Designing a minibinder against a phasin domain-containing protein from Betaproteobacteria

Target sequence: MSNQVSFNPESYQKYVSDIRKLVSNINEINQKIISSNQDYATESYKAYEEHMQALMSSKNPMDYFNINRRYVQESSSRFQRLLTKRYSLFDELSKKLMDQNNIMFLFPQQIQDAILKFRQSGKMDMLNPDLWSKFTNMLTNRV

Starting binder sequence: MSEKEEMKEIAGELVNQVVSIIIMLMAPHPGITKEALEEIKEIAKKVAEKAVKEAEKEIDENE

A model of the two together, with the target as the first chain:
Amino acid sequence: MSNQVSFNPESYQKYVSDIRKLVSNINEINQKIISSNQDYATESYKAYEEHMQALMSSKNPMDYFNINRRYVQESSSRFQRLLTKRYSLFDELSKKLMDQNNIMFLFPQQIQDAILKFRQSGKMDMLNPDLWSKFTNMLTNRV
Amino acid sequence: MSEKEEMKEIAGELVNQVVSIIIMLMAPHPGITKEALEEIKEIAKKVAEKAVKEAEKEIDENE
């Protein structure tokens, strides 16, 4: 059953109130993403510095292998935790948007498609330089 | 503030926040520089302004 925006005064006030609550919730998700990206960058830089110190402090050639192996393992784990967090935050975002009918038409079609694709398949388009450039150009294209 | 202006304001804020999130999640590198963050904010602002204008036209056509 499809829902459509009603223009009677009582429905309007509830709709605006619901959207204001949604905006507040979305802003919290936004802040979590910003913090997660900053934390990952900080932790990665610190891990690299500690790795270099461990290499320079090693006196045993066998330790070089183990130090490098641990750094690779820790870096991979840190990246996987970031991806899991991003997935979780996008899942939260898409659920809140889908729970609020009559708002999806506000977003560019590319965003509507990305949300629906994620809800249907669990697939979040992975970020690469080519897709990033094309995506940002599509969102801002004024030509 | 009129009801139409209130709706435009909140719709614009909603679109701005969602576009910002999507751009950040789709970024090729999770460590965003200060310059990249400012670019994302500007893109999100432009998209929000366009969406509000399109929504306003749809409302007017349905009256």

All structures and binding changes here were computed by a prediction model, and none was measured.

1. The predicted outcome of swapping binder Gln17 to Leu and Lys46 to Arg was a gain in binding, and both swaps were kept. In the first helix, Gln17 had touched target Ile26 and Asn27 and hydrogen-bonded to Asn30. Leucine gave up that bond but added target Val23, a good partner for a nonpolar side chain. In the second helix, Arg46 reached target Thr140, where lysine had made no steady contact. Either swap could have supplied the gain.

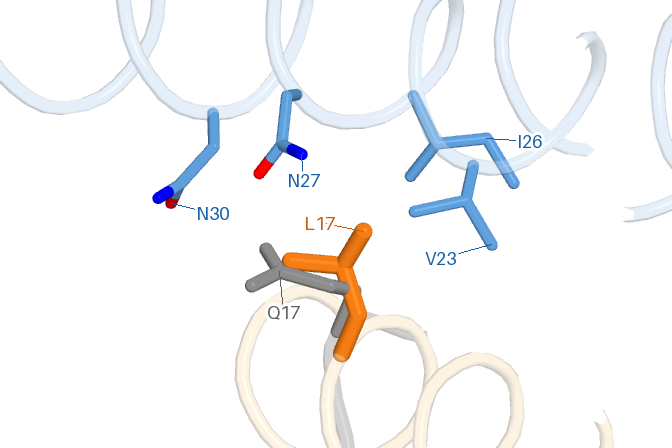
Binder Gln17 to Leu beside target Val23, Ile26, Asn27 and Asn30, with the old side chain gray, the new one orange and target residues blue. Here and below, any dashes link polar atoms that lie close in one sampled model; some don't hold up in repeat predictions, and the text doesn't count them.

2. Changing binder Glu6 to Gln and Val19 to Phe likely disfavored complex formation strongly. Glu6 had touched target Val16 and formed a salt bridge with Arg20, while Val19 had rested against target Ile111. The variant had no reliable modelled pose, so its contacts were unknown. Neutral glutamine cannot form a salt bridge, and phenylalanine may have been too bulky.

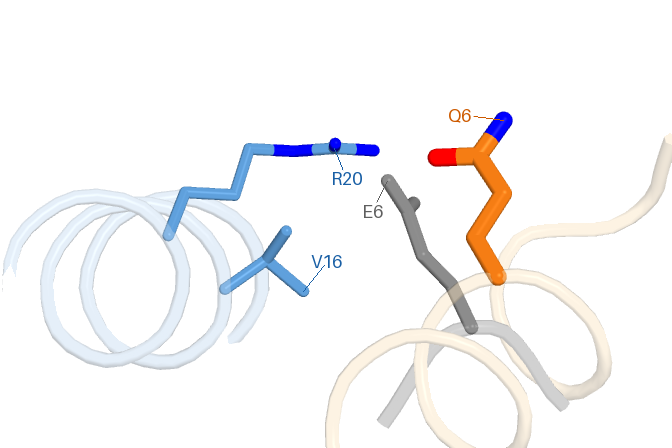
Binder Glu6 to Gln, with target Val16 and Arg20.

3. Following the swaps of binder Glu3 to Arg and Leu17 to Ile, the binder was predicted to bind much more weakly, and it could not be placed with confidence. Glu3 had lain against target Tyr12, and Leu17 against target Val23, Ile26 and Asn27. Isoleucine branches closer to the backbone than leucine and may have fitted poorly, though the charge reversal at position 3 could also have been responsible.

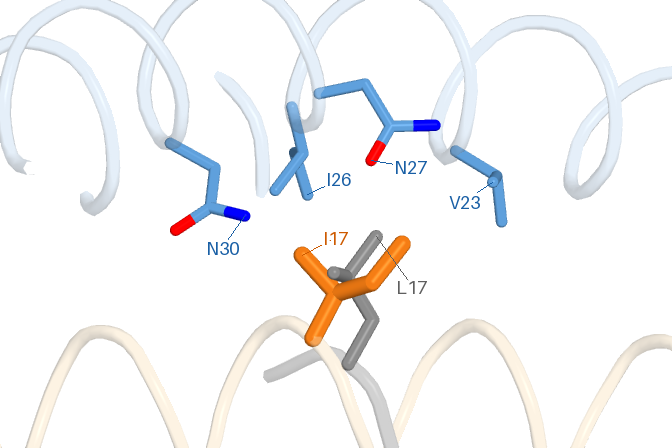
Binder Leu17 to Ile, with target Val23, Ile26, Asn27 and Asn30.

4. With binder Ile22 changed to Phe and Val47 to Arg, the modelled hold on the target loosened greatly. Ile22 had sat among target Phe90, Leu93, Ile111 and Phe135. Phenylalanine kept Phe90 and Ile111 but traded the others for Ala114 and Met126. Arg47 left valine's partners, target Pro108 and Leu139, for Leu106. The whole binder shifted, suggesting that one or both larger side chains did not fit.

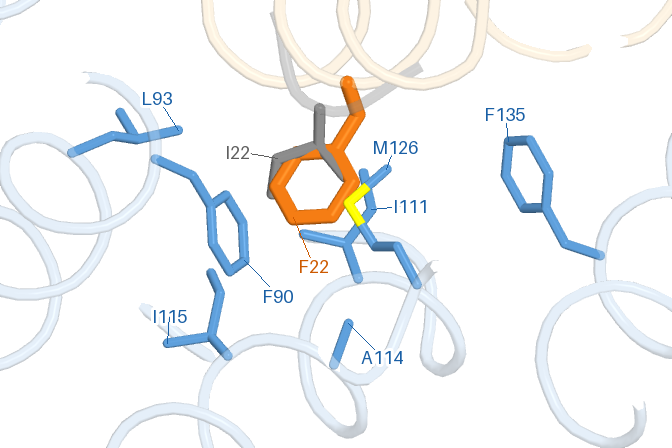
Binder Ile22 to Phe, with target Phe90, Leu93, Ile111, Ala114, Met126 and Phe135.

5. Swapping binder Leu14 to Glu and Pro30 to Leu seemed to hurt predicted binding badly, leaving no dependable pose. Leu14 had been surrounded by target Ile19, Leu22, Val23, Ile103 and Phe107, and Pro30, in the loop, had touched target Tyr40 and Leu82. Burying a charge among nonpolar residues is costly, which made Glu14 the likelier cause, although it was not tested alone.

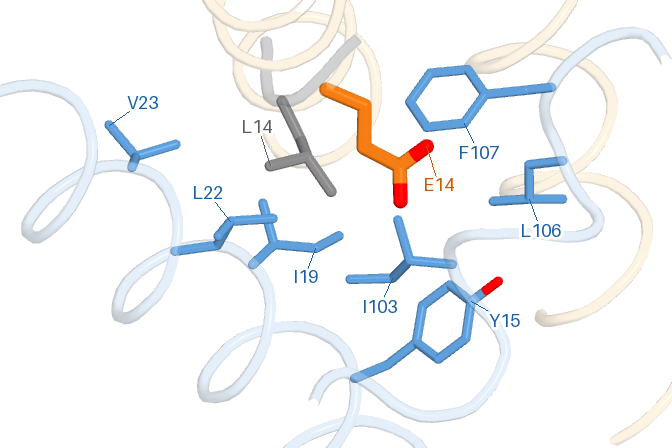
Binder Leu14 to Glu, with target Ile19, Leu22, Val23, Ile103 and Phe107.

6. The variant with binder Ile21 to Tyr and Asn62 to Lys performed far worse in the prediction than the best design so far, and its placement was uncertain. Ile21 had met target Asn30 and Ile33, where a tyrosine ring may have lacked room. Near the binder's end, Asn62 had hydrogen-bonded to the backbone of target Gln4 and Val5, and lysine may not have reproduced those bonds.

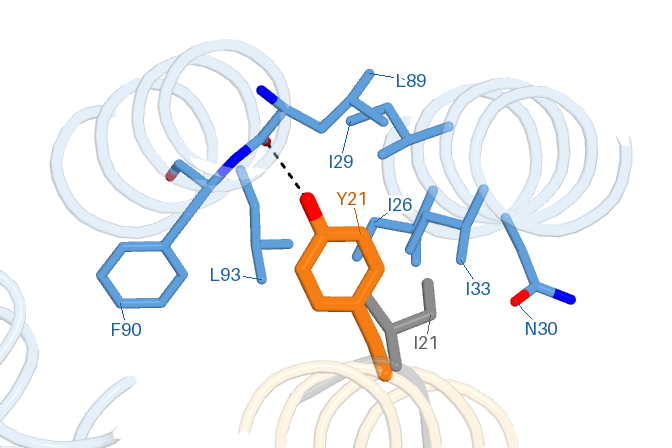
Binder Ile21 to Tyr, with target Ile26, Ile29, Asn30, Ile33 and Leu93.

7. The computed outcome of binder Glu3 to Leu and Ala55 to Leu was a gain in binding, and this variant became the best design so far. Leu3 kept the contact with target Tyr12 and added Gln13. In the second helix, Ala55 had only grazed target Phe105 and Leu106, whereas leucine settled against both. Binder Ile59 and Asn62 also picked up target Phe7. Covering more nonpolar surface plausibly helped, through either swap or both.

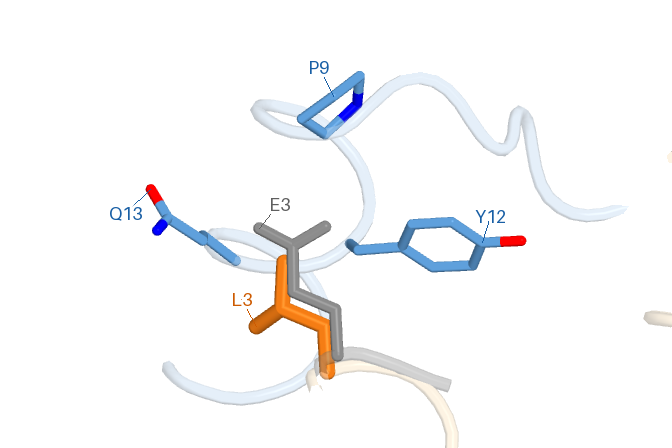
Binder Glu3 to Leu, with target Pro9, Tyr12 and Gln13.

8. Swapping binder Val18 to Thr and Pro30 to Gly likely disfavored complex formation by a wide margin, and no trustworthy pose emerged. Val18 had contacted target Leu97 and Phe107. Threonine has nearly the same shape, but its hydroxyl would find no hydrogen-bond partner on those side chains. Glycine, meanwhile, removed the ring that had touched target Tyr40 and Leu82 and may have loosened the loop.

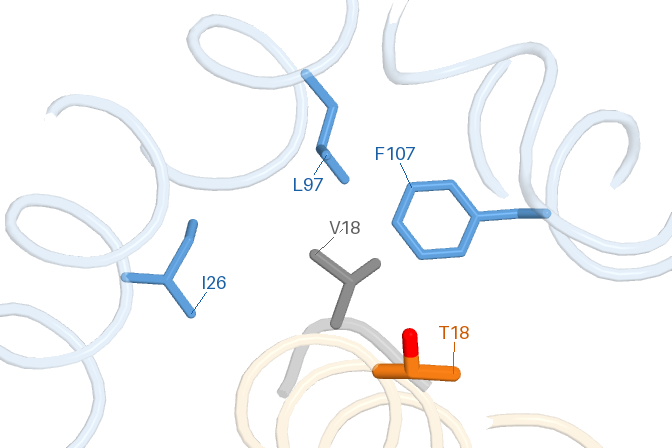
Binder Val18 to Thr, with target Ile26, Leu97 and Phe107.

9. After binder Glu39 to Ala and Ala51 to Pro, predicted binding was much weaker. Glu39 had only brushed target Arg142, and alanine made no steady contact. Pro51 touched target Leu106 more fully than alanine had, while binder Ile23 and Ile43 lost target Thr136. These modest changes did not explain so large a loss. Proline lacks the backbone hydrogen that a helix needs, so it may have distorted the second helix.

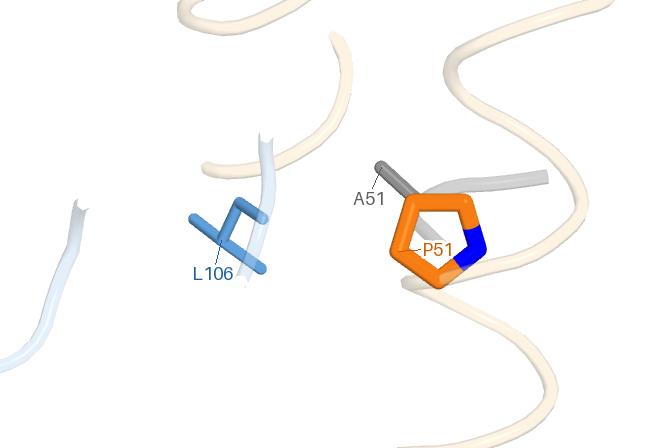
Binder Ala51 to Pro, with target Leu106.

10. With binder Met7 changed to Phe and Met24 to Arg, the hold on the target was predicted to stay about the same, and neither swap was kept. The new ring retained methionine's contacts with target Phe7, Tyr12 and Tyr15, exchanging Val16 for Ile19. Met24 had leaned on target Ile33, whereas arginine only skimmed it and nearby residues. One nonpolar side chain apparently stood in for another at position 7, and position 24 seemed undemanding.

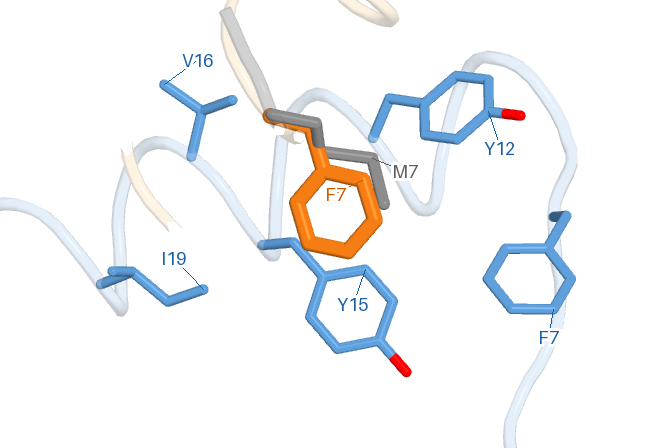
Binder Met7 to Phe, with target Phe7, Tyr12, Tyr15, Val16 and Ile19.

11. Combining binder Met24 to Arg with Pro30 to Gly seemed to do little to predicted binding, so the best design so far stood. Arg24 lay against target Ile33 as methionine had, probably through its nonpolar stem. Gly30 lost target Tyr40 and Leu82 and came only lightly against Asn37 and Arg86. Because glycine was tolerated here, Val18 to Thr became the likelier cause of the loss in variant 8.

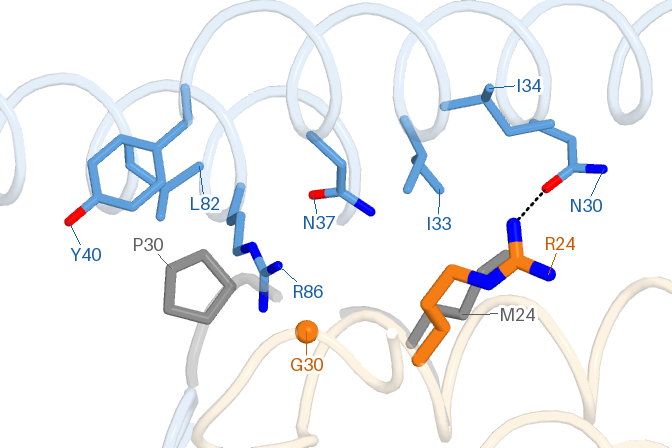
Binder Met24 to Arg and Pro30 to Gly, with target Ile33, Asn37, Tyr40, Leu82 and Arg86.

12. The variant carrying binder Pro28 to Asn and Ile59 to Ser was predicted to perform far worse than the best design so far, with no credible pose. In the loop, Pro28 had nestled against target Leu127, Pro129 and Trp132, while Ile59 had touched target Phe7. Both swaps put polar groups at nonpolar contacts, and losing proline may also have let the loop flex.

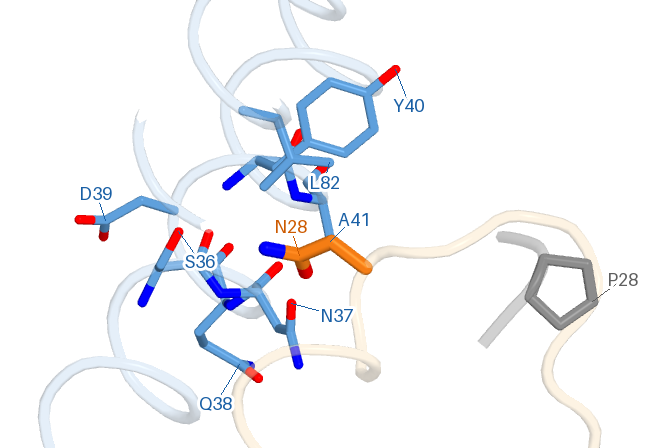
Binder Pro28 to Asn, with the variant laid onto the earlier design's pose and target Asn37, Gln38, Asp39, Tyr40 and Leu82 drawn.

13. The predicted outcome of binder Ile10 to Ala and Ile21 to Ser was a gain in binding, and both were carried forward. Ala10 kept target Ile19 but gave up Arg20 and Val23. Ile21 had pressed against target Asn30 and Ile33, whereas serine hydrogen-bonded to Asn30, as neighboring binder Ser20 now did too. Smaller side chains may have let the first helix seat better. A preference for a small polar residue at position 21 would also fit the loss with tyrosine in variant 6, though neither swap there was isolated.

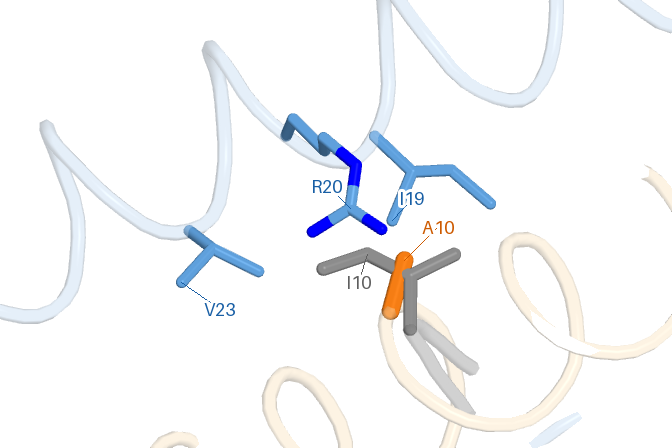
Binder Ile10 to Ala, with target Ile19, Arg20 and Val23.

14. Changing binder Leu3 to Met and Leu55 to Ala likely disfavored complex formation heavily. Methionine kept leucine's contacts with target Tyr12 and Gln13, but alanine lost target Phe105 and scarcely reached Leu106. The salt bridge from binder Glu6 to target Arg20 also disappeared. Together with variant 7, this suggested that Leu55 mattered, although position 3 changed both times.

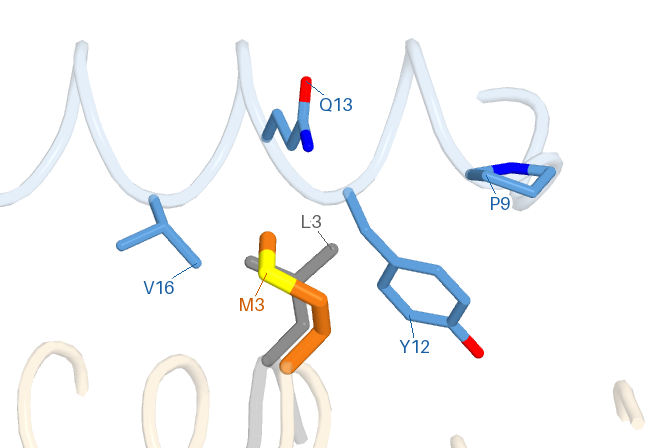
Binder Leu3 to Met, with target Pro9, Tyr12, Gln13 and Val16.

15. Following binder Met7 to Phe and Val15 to Trp, the binder was expected to bind much more weakly. The phenylalanine kept target Tyr12, Tyr15 and Val16, trading Val5 for Ile19. Val15 had fitted against target Leu106 and Phe107, but tryptophan left Leu106 and reached Pro108 and Met138. Binder Ser20 also lost its bond to target Asn30. Since Met7 to Phe had been tolerated in variant 10, the bulky tryptophan was the likelier cause.

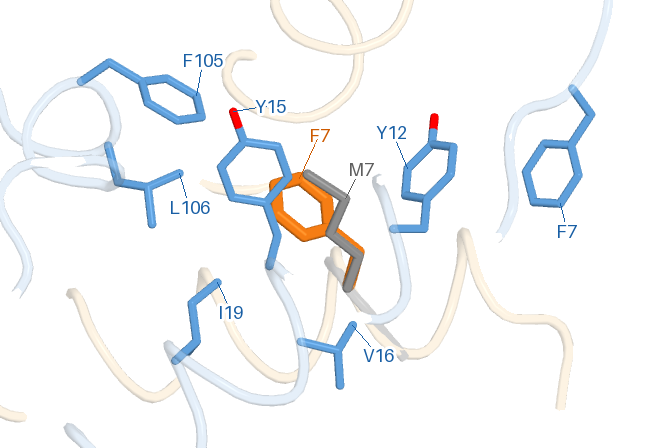
Binder Met7 to Phe, with target Phe7, Tyr12, Tyr15, Val16 and Ile19.

16. With binder Ile22 changed to Asp and Val47 to Gln, the predicted hold loosened. Aspartate kept target Ile111 and met Phe135, but lost Leu93 and Ile115, and its charge was probably ill suited to these nonpolar surroundings. Gln47 kept target Pro108 and replaced valine's nonpolar contact with Leu139 by a hydrogen bond to that residue's backbone. As in variant 4, the two positions' effects could not be separated.

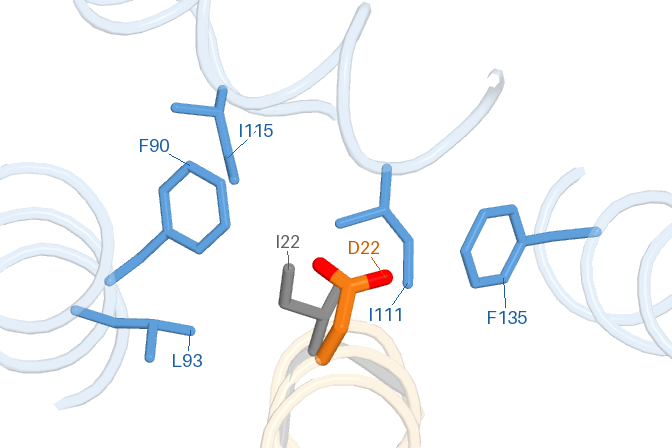
Binder Ile22 to Asp, with target Phe90, Leu93, Ile111, Ile115 and Phe135.

17. Swapping binder Glu9 to Lys and Asn62 to His seemed to make no real difference to predicted binding, and neither was kept. Lys9 lost glutamate's salt bridge with target Arg20 and remained only loosely near it. His62 rested on target Phe7, whereas asparagine had just grazed target Ser2. Either both positions mattered little, or the changes offset each other.

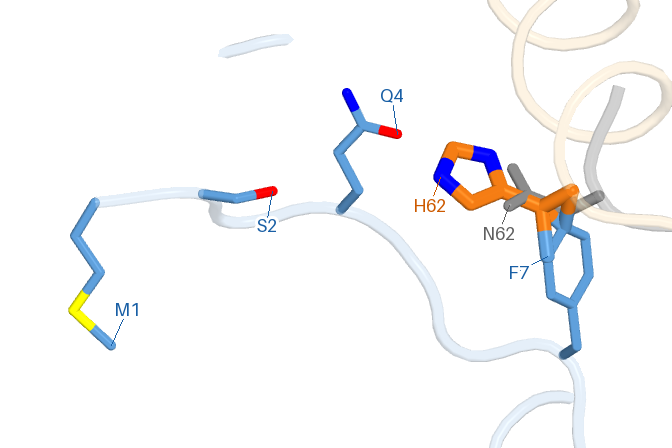
Binder Asn62 to His, with target Met1, Ser2, Gln4 and Phe7.

The best design overall was variant 13, which had a confidently modelled interface and was predicted to bind far better than the start. It carried Glu3 to Leu, Ile10 to Ala, Gln17 to Leu, Ile21 to Ser, Lys46 to Arg and Ala55 to Leu.

Final binder sequence: MSLKEEMKEAAGELVNLVVSSIIMLMAPHPGITKEALEEIKEIAKRVAEKAVKELEKEIDENE

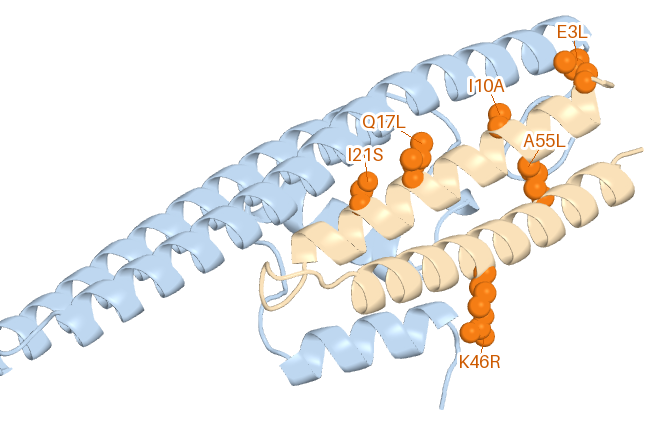
The whole final complex, with the target pale blue, the binder pale orange and side chains that differ from the start as orange spheres.

Because swaps came in pairs, preferences at single positions remained inferences. The predictions favored a first helix with medium-sized nonpolar side chains: binder Leu14, Val15 and Val18 around target Phe107, Leu17 against target Val23, and Ile22 among target Leu93, Ile111 and Ile115. They also favored leucine at binder position 3, a small residue at 10, and a small hydrogen-bonding residue at 21 facing target Asn30. Binder Glu6 supplied a salt bridge to target Arg20. Beyond that helix, the best design placed binder Pro28 against target Trp132, Val47 against target Pro108 and Leu139, Leu55 against target Phe105 and Leu106, and Ile59 against target Phe7.

The predictions disfavored variants with polar or charged groups at binder positions 14, 18, 22, 28, 47 or 59, large rings at 15, 19, 21 or 22, alanine at 55, or proline within the second helix. They were more forgiving of phenylalanine at 7, lysine at 9, arginine at 24, glycine at 30 and histidine at 62.